Q: A lone tyrosine sits among the acidic residues of this site on the target, the small ubiquitin-related modifier from Trichinella. The binder is an antibody Fv.

Target: MDSYFGSVYSVSNVNAMANDAESEANNAQSDFIQLRVVSQDGKEVTFRVKMDMPLIKLMKAYSERTGIGLGSGFVFDGSRLDDTKTPKELNMEDNDMIDVYQQQHGG

Starting binder: VH: EVQLVESGGGLVQPGGSLRLSCAASGFTFSSHVMNWVRQAPGKGLEWVSWINKEGDIIYYADSVKGRFTISRDNAKNSLSLQMNSLRDEDTAVYYCARNPPNKRHKDMAVWGQGTTVTVSS VL: DIQMTQSPSSVSASVGDRVTITCRASQGIYKFLAWYQQKPGKAPKFLIYAASTLQSGVPSRFSGSGSGTDFTLTISSLQPEDFATYYCLQDLSGNLTFGGGTKVEIK

A model of the two together, with the target as the first chain:
Amino acid sequence: MDSYFGSVYSVSNVNAMANDAESEANNAQSDFIQLRVVSQDGKEVTFRVKMDMPLIKLMKAYSERTGIGLGSGFVFDGSRLDDTKTPKELNMEDNDMIDVYQQQHGG
Amino acid sequence: EVQLVESGGGLVQPGGSLRLSCAASGFTFSSHVMNWVRQAPGKGLEWVSWINKEGDIIYYADSVKGRFTISRDNAKNSLSLQMNSLRDEDTAVYYCARNPPNKRHKDMAVWGQGTTVTVSS
Amino acid sequence: DIQMTQSPSSVSASVGDRVTITCRASQGIYKFLAWYQQKPGKAPKFLIYAASTLQSGVPSRFSGSGSGTDFTLTISSLQPEDFATYYCLQDLSGNLTFGGGTKVEIK
Repeated sequence: MDSYFGSVYSVSNVNAMANDAESEANNAQSDFIQLRVVSQDGKEVTFRVKMDMPLIKLMKAYSERTGIGLGSGFVFDGSRLDDTKTPKELNMEDNDMIDVYQQQHGG
Repeated sequence: EVQLVESGGGLVQPGGSLRLSCAASGFTFSSHVMNWVRQAPGKGLEWVSWINKEGDIIYYADSVKGRFTISRDNAKNSLSLQMNSLRDEDTAVYYCARNPPNKRHKDMAVWGQGTTVTVSS
Repeated sequence: DIQMTQSPSSVSASVGDRVTITCRASQGIYKFLAWYQQKPGKAPKFLIYAASTLQSGVPSRFSGSGSGTDFTLTISSLQPEDFATYYCLQDLSGNLTFGGGTKVEIK
């Protein structure tokens, strides 16, 4: 079982038509990608995000959904996530994973 | 050709200190999360620590927390493990290991051959 | 910390035998489990990630299965080069944890 929640969640009011097109086409060529956000306690949520959306919006959506604070360590590709950047700026691809290390840093 | 070469092992008394090094070559060192893993004589593998690409996220096994310090020098392609307050149970072969280039897998794909630390009174 | 319990501790087998090794996590870890092979005097070799995906270059006689808490490594037809000790590793949390190992020996 690859996803704890099993559903894809769109971040904010990102273009509904684009979301439908990506869902229907099963098409990686859209302006949207899926990102998997996983915490150490197993809370995984898959988000569909626009390539030019600042990642702070994803982090806030994950925080609201899981209760895990924004002060947690969000990590992509072995680096702390710069929340002012976009998926495009970080060269993210469909189904890339973001790990979340909780406020206690997983000791 | 990808290589990891550990050094700095030796014989040390309990309570002593030792610094291990891992020299990396054949790849972009700064693009990889790095690990230390140890194996006591006749025993299984024990993960010791990892450090992220920038060195600003670090995790330690509970057995070494507070005594060991992992660090990296990306300009010199080197990983280090400072070991203080050494104990008999720290006797082991110490390996450095590299995670794969993409982060989807947090697994140790490339390993050195290890360096031996013996803590003996 | 997540405890990994591996069984059996050793198994005696002949070339051509099917060998099954199990690994149990103290809490759910989804598919964040890897398998490693180690021969005497050598560094470990990475075999399987995400519970069931073979690393490039690993023979197809190796397979992994499981999710949640119970995982299995299977060698479908044991070869002379497969006599080794096998370890599972959980990589869900920031603290990584190996199982105790399973030694596969010649009968």

How should I read the results?

A: All structures and binding effects here are computed predictions, not experimental findings. Binder residues are marked heavy or light, and the rest, like that tyrosine, Tyr101, are the target's. Numbering runs sequentially along each chain.

Q: Heavy I58T/H105S/A109D replaces residues with no stable target contact. Is it an improvement or a regression?

A: A predicted improvement, and it becomes the running best. Heavy Thr58 only grazes Gln104, but the pose shifts: heavy Ile57 reaches Val75, heavy Tyr60 meets Gly106, and light Tyr30 hydrogen-bonds to Glu44, while heavy Tyr59 loses its bond to Gln40. No single mutation can be credited.

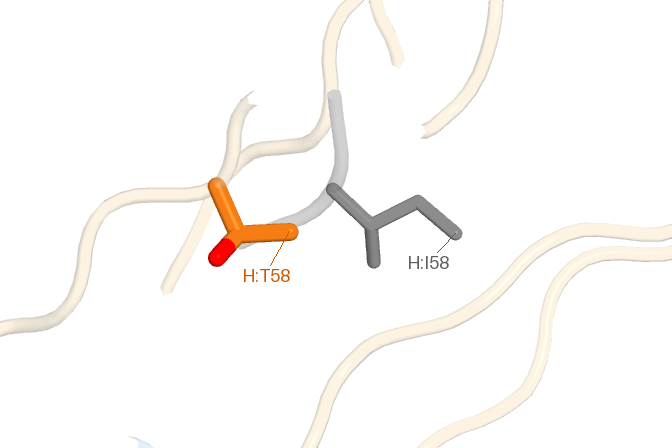
Heavy I58T, with no target residue near enough to draw; close-ups show old side chains gray, new ones orange and target residues blue. Dashes in these pictures mark polar contacts in a single prediction; only those that persist from model to model count as bonds in the text.

Q: Heavy Asn52, in CDR-H2, brushes Gly78, Ser79 and Arg80. Does N52D leave affinity intact?

A: Yes, predicted affinity is intact, and the running best stays. Aspartate brushes the same residues, apparently too lightly to exploit Arg80's charge.

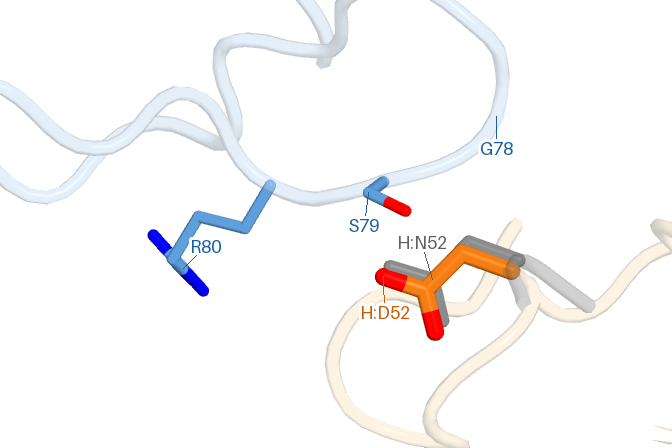
Heavy N52D beside Gly78, Ser79 and Arg80.

Q: Heavy Lys53 forms a salt bridge with Asp77, hydrogen-bonds to the backbone of Asp77 and Gly78, and rests on Gly78. Is binding enhanced by K53S?

A: No, it is predicted to be greatly diminished, and no reliable pose emerges. Serine probably lacks the reach and charge to hold this acidic loop.

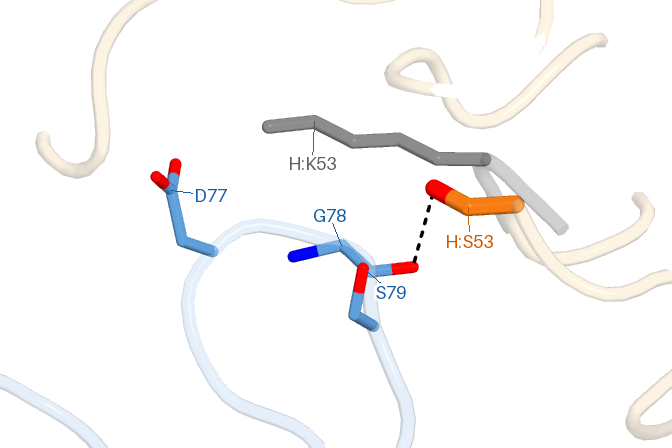
Heavy K53S beside Asp77, Gly78 and Ser79.

Q: Heavy Ile57 lies against Gly73, Val75 and Arg80. Does I57E favour binding or disfavour it?

A: Disfavours it, in the model. Glutamate gains a salt bridge with Arg80 but leaves Gly73 and Val75, and heavy Tyr59 loses its packing on Gln40 and Gln104. Nonpolar contact seems worth more here than another charge pair.

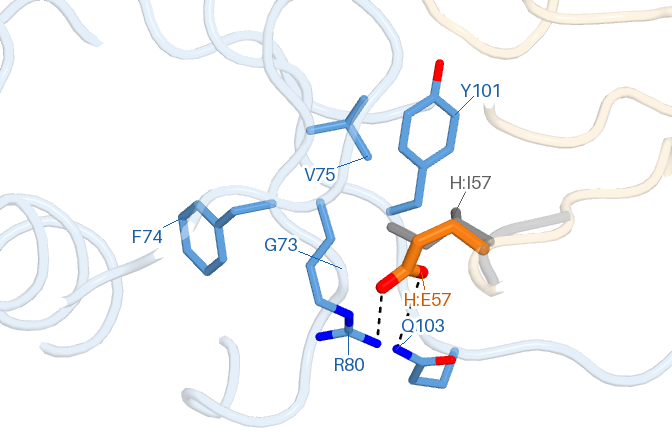
Heavy I57E near Gly73, Val75 and Arg80.

Q: In CDR-H3, heavy Lys103 touches Phe76 and Asp77, bonds to Asn91's backbone, and pairs with Glu93 and Asp96. Is K103R an improvement or a regression?

A: Neither; it is predicted to perform on par and is not kept. Arginine holds no lasting contact, so the lysine's salt bridges may contribute little overall.

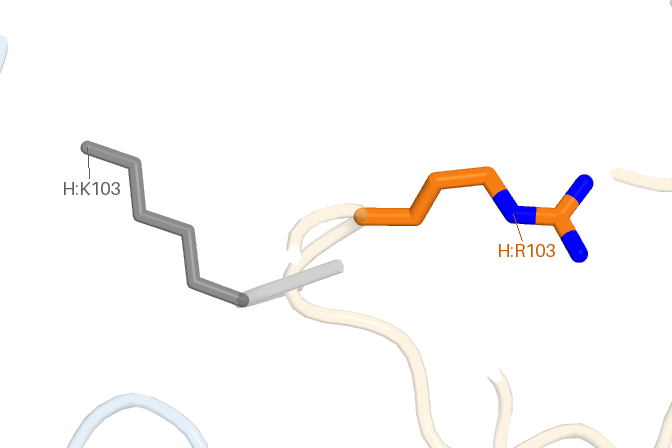
Heavy K103R, with the old binder laid onto the new pose and no target residue near enough to draw.

Q: Heavy Asp56 pairs with Arg80, heavy Tyr59 lies against Gln40, Tyr101 and Gln104, and light Gly94 skims Gln40 and Tyr101. Does heavy D56S/Y59H with light G94R leave affinity intact?

A: No, predicted affinity drops sharply, with no dependable pose. A lost charge pair, a smaller ring or crowding by arginine could each be responsible.

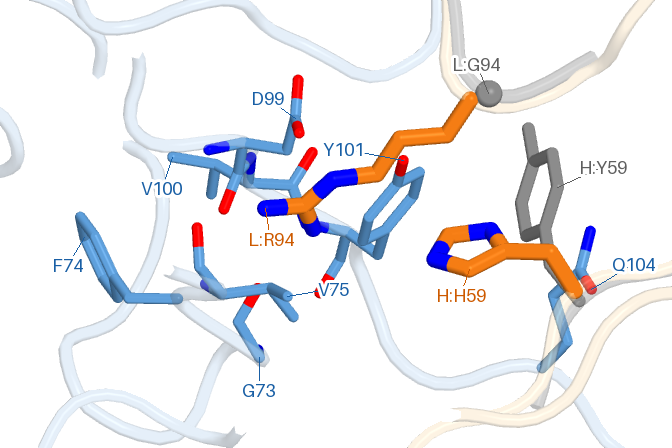
Light G94R and heavy Y59H, laid onto the earlier pose near Val75, Asp99, Tyr101 and Gln104.

Q: Heavy Lys106, in CDR-H3, forms a salt bridge with Asp99. Is binding enhanced by K106A?

A: No, modelled binding is far weaker, and the pose is uncertain. Alanine cannot pair with this strand aspartate, which suggests the bridge is an anchor.

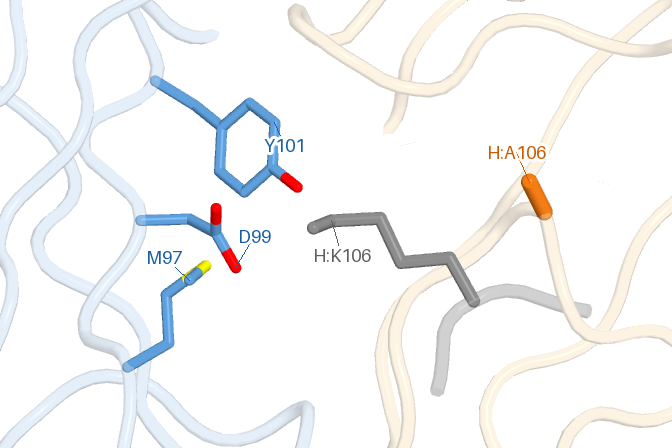
Heavy K106A near Met97, Asp99 and Tyr101.

Q: Light Leu92, in CDR-L3, sits against Val38 and Gly42. Does L92T favour binding or disfavour it?

A: The prediction is that it disfavours it. Threonine keeps Gly42 but loses Val38, and heavy Ile57 slips off Gly73 and Val75. A longer, nonpolar side chain probably suits this patch better.

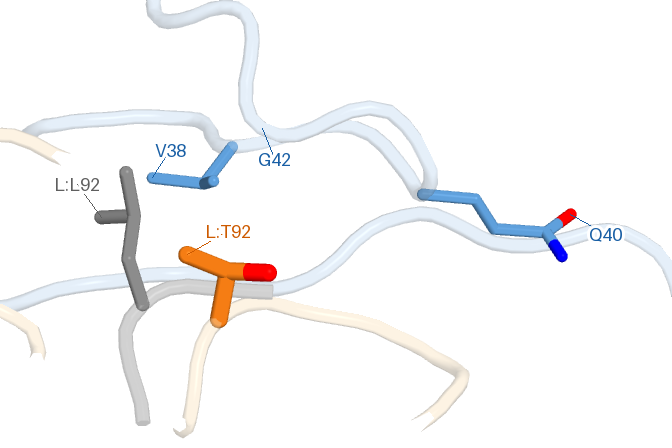
Light L92T beside Val38, Gln40 and Gly42.

Q: Heavy Asn52 still brushes Gly78, Ser79 and Arg80. Is N52S an improvement or a regression?

A: A computed improvement, and the new running best. Serine grazes only Gly78. Elsewhere, heavy Lys106 settles against Asp99, and light Gln27 and light Asn95 bond to the backbone of Gly42 and Gln40, respectively. The smaller residue may let the whole binder seat better.

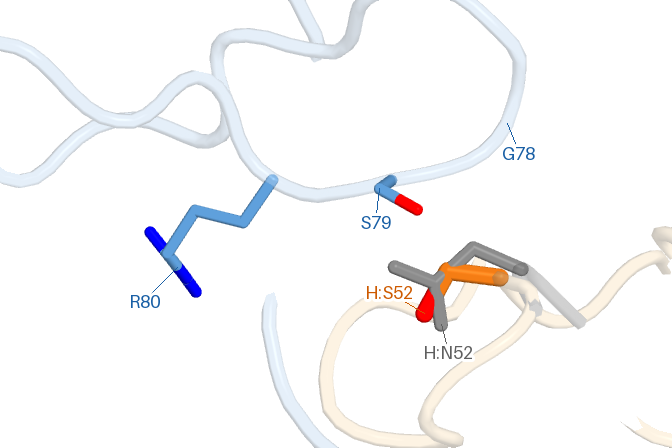
Heavy N52S beside Gly78, Ser79 and Arg80.

Q: Heavy Ser52 grazes Gly78, heavy Gly55 has no regular partner, and heavy Ile57 covers Gly73, Val75 and Arg80. Does S52R/G55N/I57L leave affinity intact?

A: No, expected affinity falls steeply, and the mutant cannot be placed reliably. Arginine might crowd the loop or repel Arg80, but the other mutations could also distort CDR-H2 or its packing.

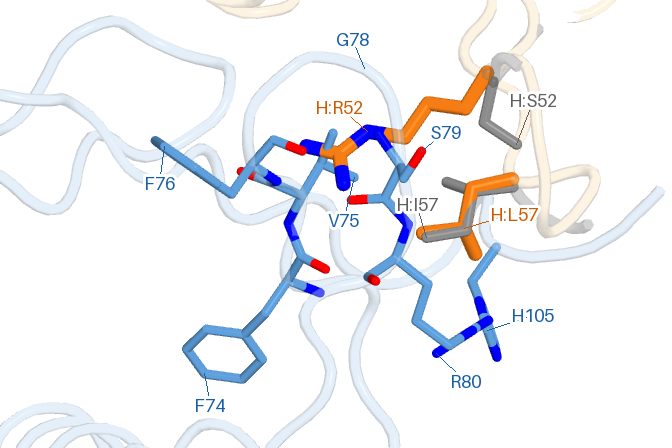
Heavy S52R and I57L, laid onto the earlier pose near Val75, Gly78 and Arg80.

Q: Heavy Arg104 bonds to Asp94's backbone and pairs with Asp96, heavy Asp107 has no stable contact, and light Ser93 touches Asp41. Is binding enhanced by heavy R104K/D107A with light S93P?

A: No, predicted binding is diminished. Light Pro93 meets Asp99, but neither new heavy residue engages the target. Losing arginine's grip on the acidic loop is a plausible cause, though this mutant does not isolate it.

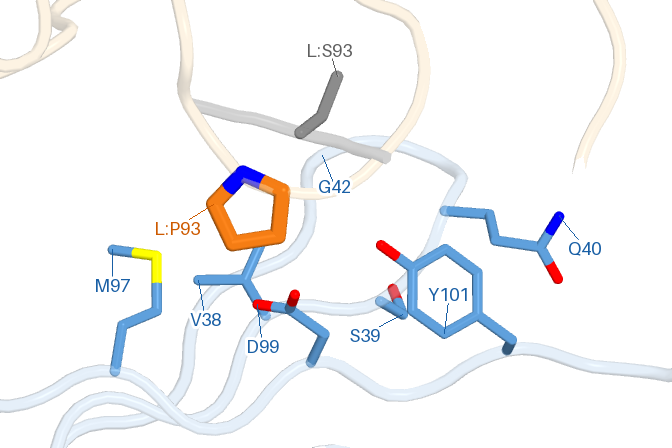
Light S93P near Val38, Gln40 and Asp99.

Q: Heavy Glu54 rests on Ser79 and hydrogen-bonds to it. Does E54Y favour binding or disfavour it?

A: Disfavours it, by prediction. Tyrosine still touches Ser79 but drops the hydrogen bond, so a good acceptor probably matters more here than bulk.

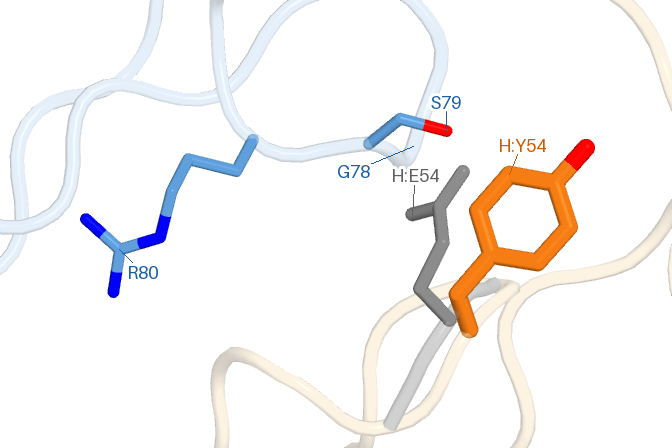
Heavy E54Y beside Gly78, Ser79 and Arg80.

Q: Heavy Lys53 holds Asp77 and Gly78, heavy Tyr59 meets Gln40, Tyr101 and Gln104, and light Ser93 touches Asp41. Is heavy K53Y/Y59F with light S93G an improvement or a regression?

A: A large predicted regression, without a trustworthy pose. Given heavy K53S, losing the lysine could be enough, although the other mutations may contribute.

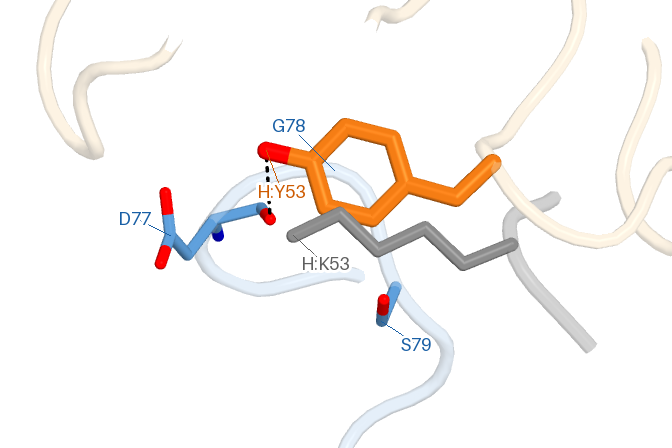
Heavy K53Y beside Asp77, Gly78 and Ser79.

Q: Light Tyr30, in CDR-L1, leans on Arg36 and hydrogen-bonds to Glu44. Does Y30Q leave affinity intact?

A: Yes, modelled affinity holds, and the running best keeps tyrosine. Glutamine bonds to both residues, but light Gln27 and light Asn95 lose their bonds to the target backbone, perhaps cancelling the gain.

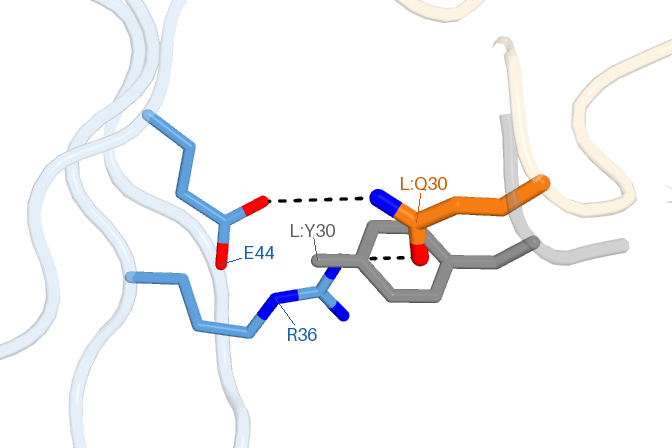
Light Y30Q beside Arg36 and Glu44.

Q: Light Leu92 now only skims Val38, Gly42, Met97 and Asp99. Is binding enhanced by L92M?

A: No, it is predicted to be essentially unaltered, so leucine stays. Methionine lies against Met97 and, unlike threonine, seems long and nonpolar enough to substitute.

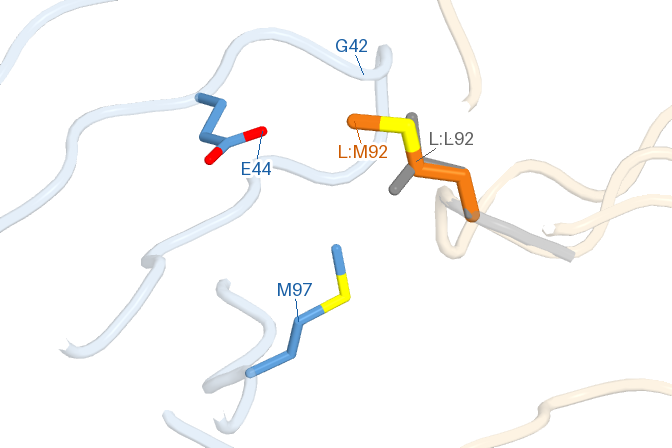
Light L92M near Gly42, Glu44 and Met97.

Q: Heavy Lys103 still touches Phe76 and Asp77 and pairs with Glu93 and Asp96. Does K103H favour binding or disfavour it?

A: Neither, it seems from the model, and lysine stays. Histidine merely grazes Asp77, again suggesting those bridges are dispensable.

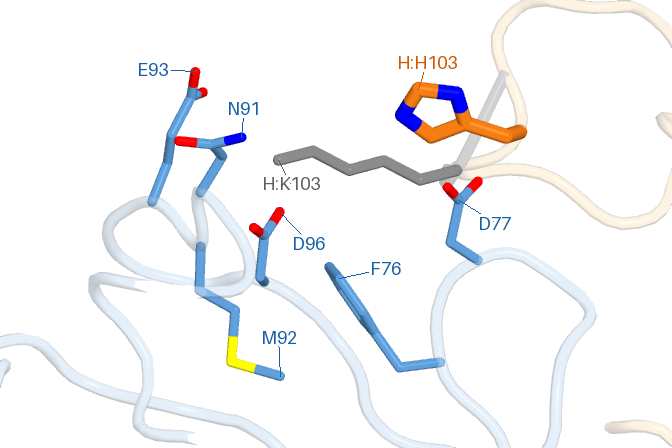
Heavy K103H near Phe76, Asp77, Glu93 and Asp96.

Q: Heavy Trp50, in CDR-H2, presses on Tyr101. Is W50M an improvement or a regression?

A: A predicted improvement, carried forward as the running best. Methionine keeps the Tyr101 contact, while heavy Asp56 gains a backbone hydrogen bond to Arg80 and heavy Tyr59 bonds to Gln40. A slimmer, flexible side chain may let its neighbours settle closer.

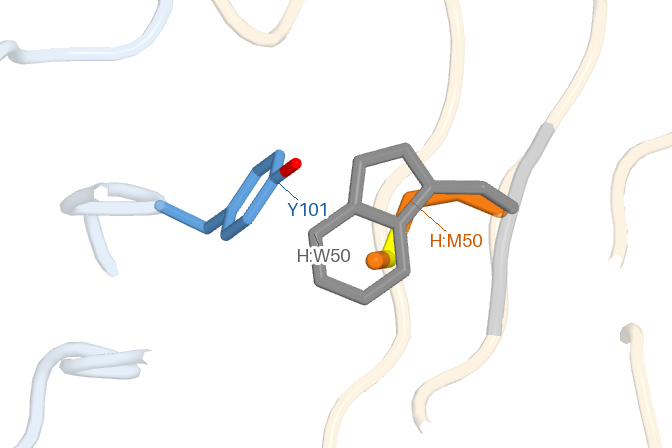
Heavy W50M beside Tyr101, with the old binder laid onto the new pose.

Q: Here too, heavy Lys103 contacts Phe76, Asp77, Glu93 and Asp96. Does K103Y leave affinity intact?

A: Yes, computed affinity is intact, and the running best stands. Tyrosine rests on Asp77 and makes a backbone hydrogen bond to it. Positive charge appears optional at this position.

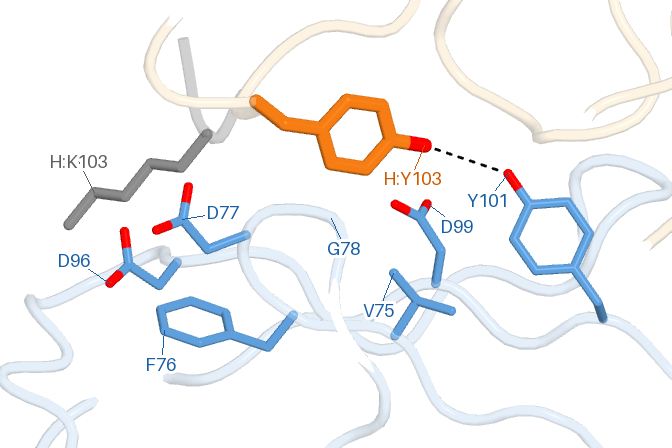
Heavy K103Y near Phe76, Asp77 and Asp96.

Q: Which design ranks highest overall?

A: Heavy W50M/N52S/I58T/H105S/A109D with the light chain unchanged. It is predicted to bind far better than the start, with a confidently modelled interface.

Final binder: VH: EVQLVESGGGLVQPGGSLRLSCAASGFTFSSHVMNWVRQAPGKGLEWVSMISKEGDITYYADSVKGRFTISRDNAKNSLSLQMNSLRDEDTAVYYCARNPPNKRSKDMDVWGQGTTVTVSS VL: DIQMTQSPSSVSASVGDRVTITCRASQGIYKFLAWYQQKPGKAPKFLIYAASTLQSGVPSRFSGSGSGTDFTLTISSLQPEDFATYYCLQDLSGNLTFGGGTKVEIK

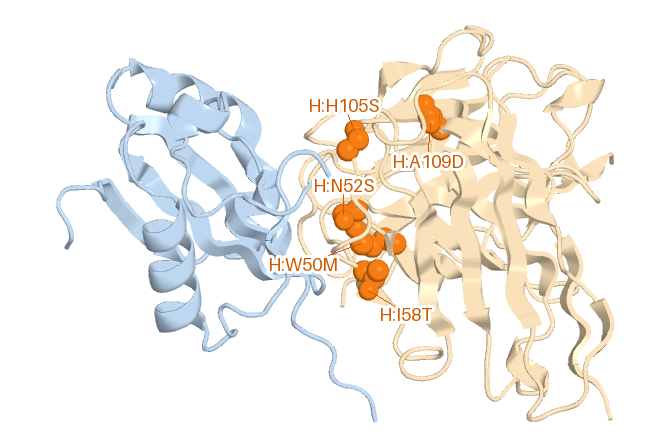
The final complex, target pale blue and binder pale orange, with side chains that differ from the start as orange spheres.

Q: What does this target want from a binder?

A: The predictions favour lysines at heavy 53 and 106, facing Asp77 and Asp99. They also favour a hydrogen-bonding glutamate at heavy 54 for Ser79, isoleucine at heavy 57 over Val75, and leucine or methionine at light 92. Small serine suits heavy 52, and methionine suits heavy 50 against Tyr101. Heavy Asp56, heavy Tyr59 and heavy Arg104 look worth keeping, though they change only in combined mutants. Heavy 103 tolerates varied side chains, and light 30 accepts glutamine.

The changes to avoid, by these predictions, are removing either anchoring lysine, making heavy 57 or light 92 polar, trading the Ser79 hydrogen bond for bulk, and possibly crowding heavy 52.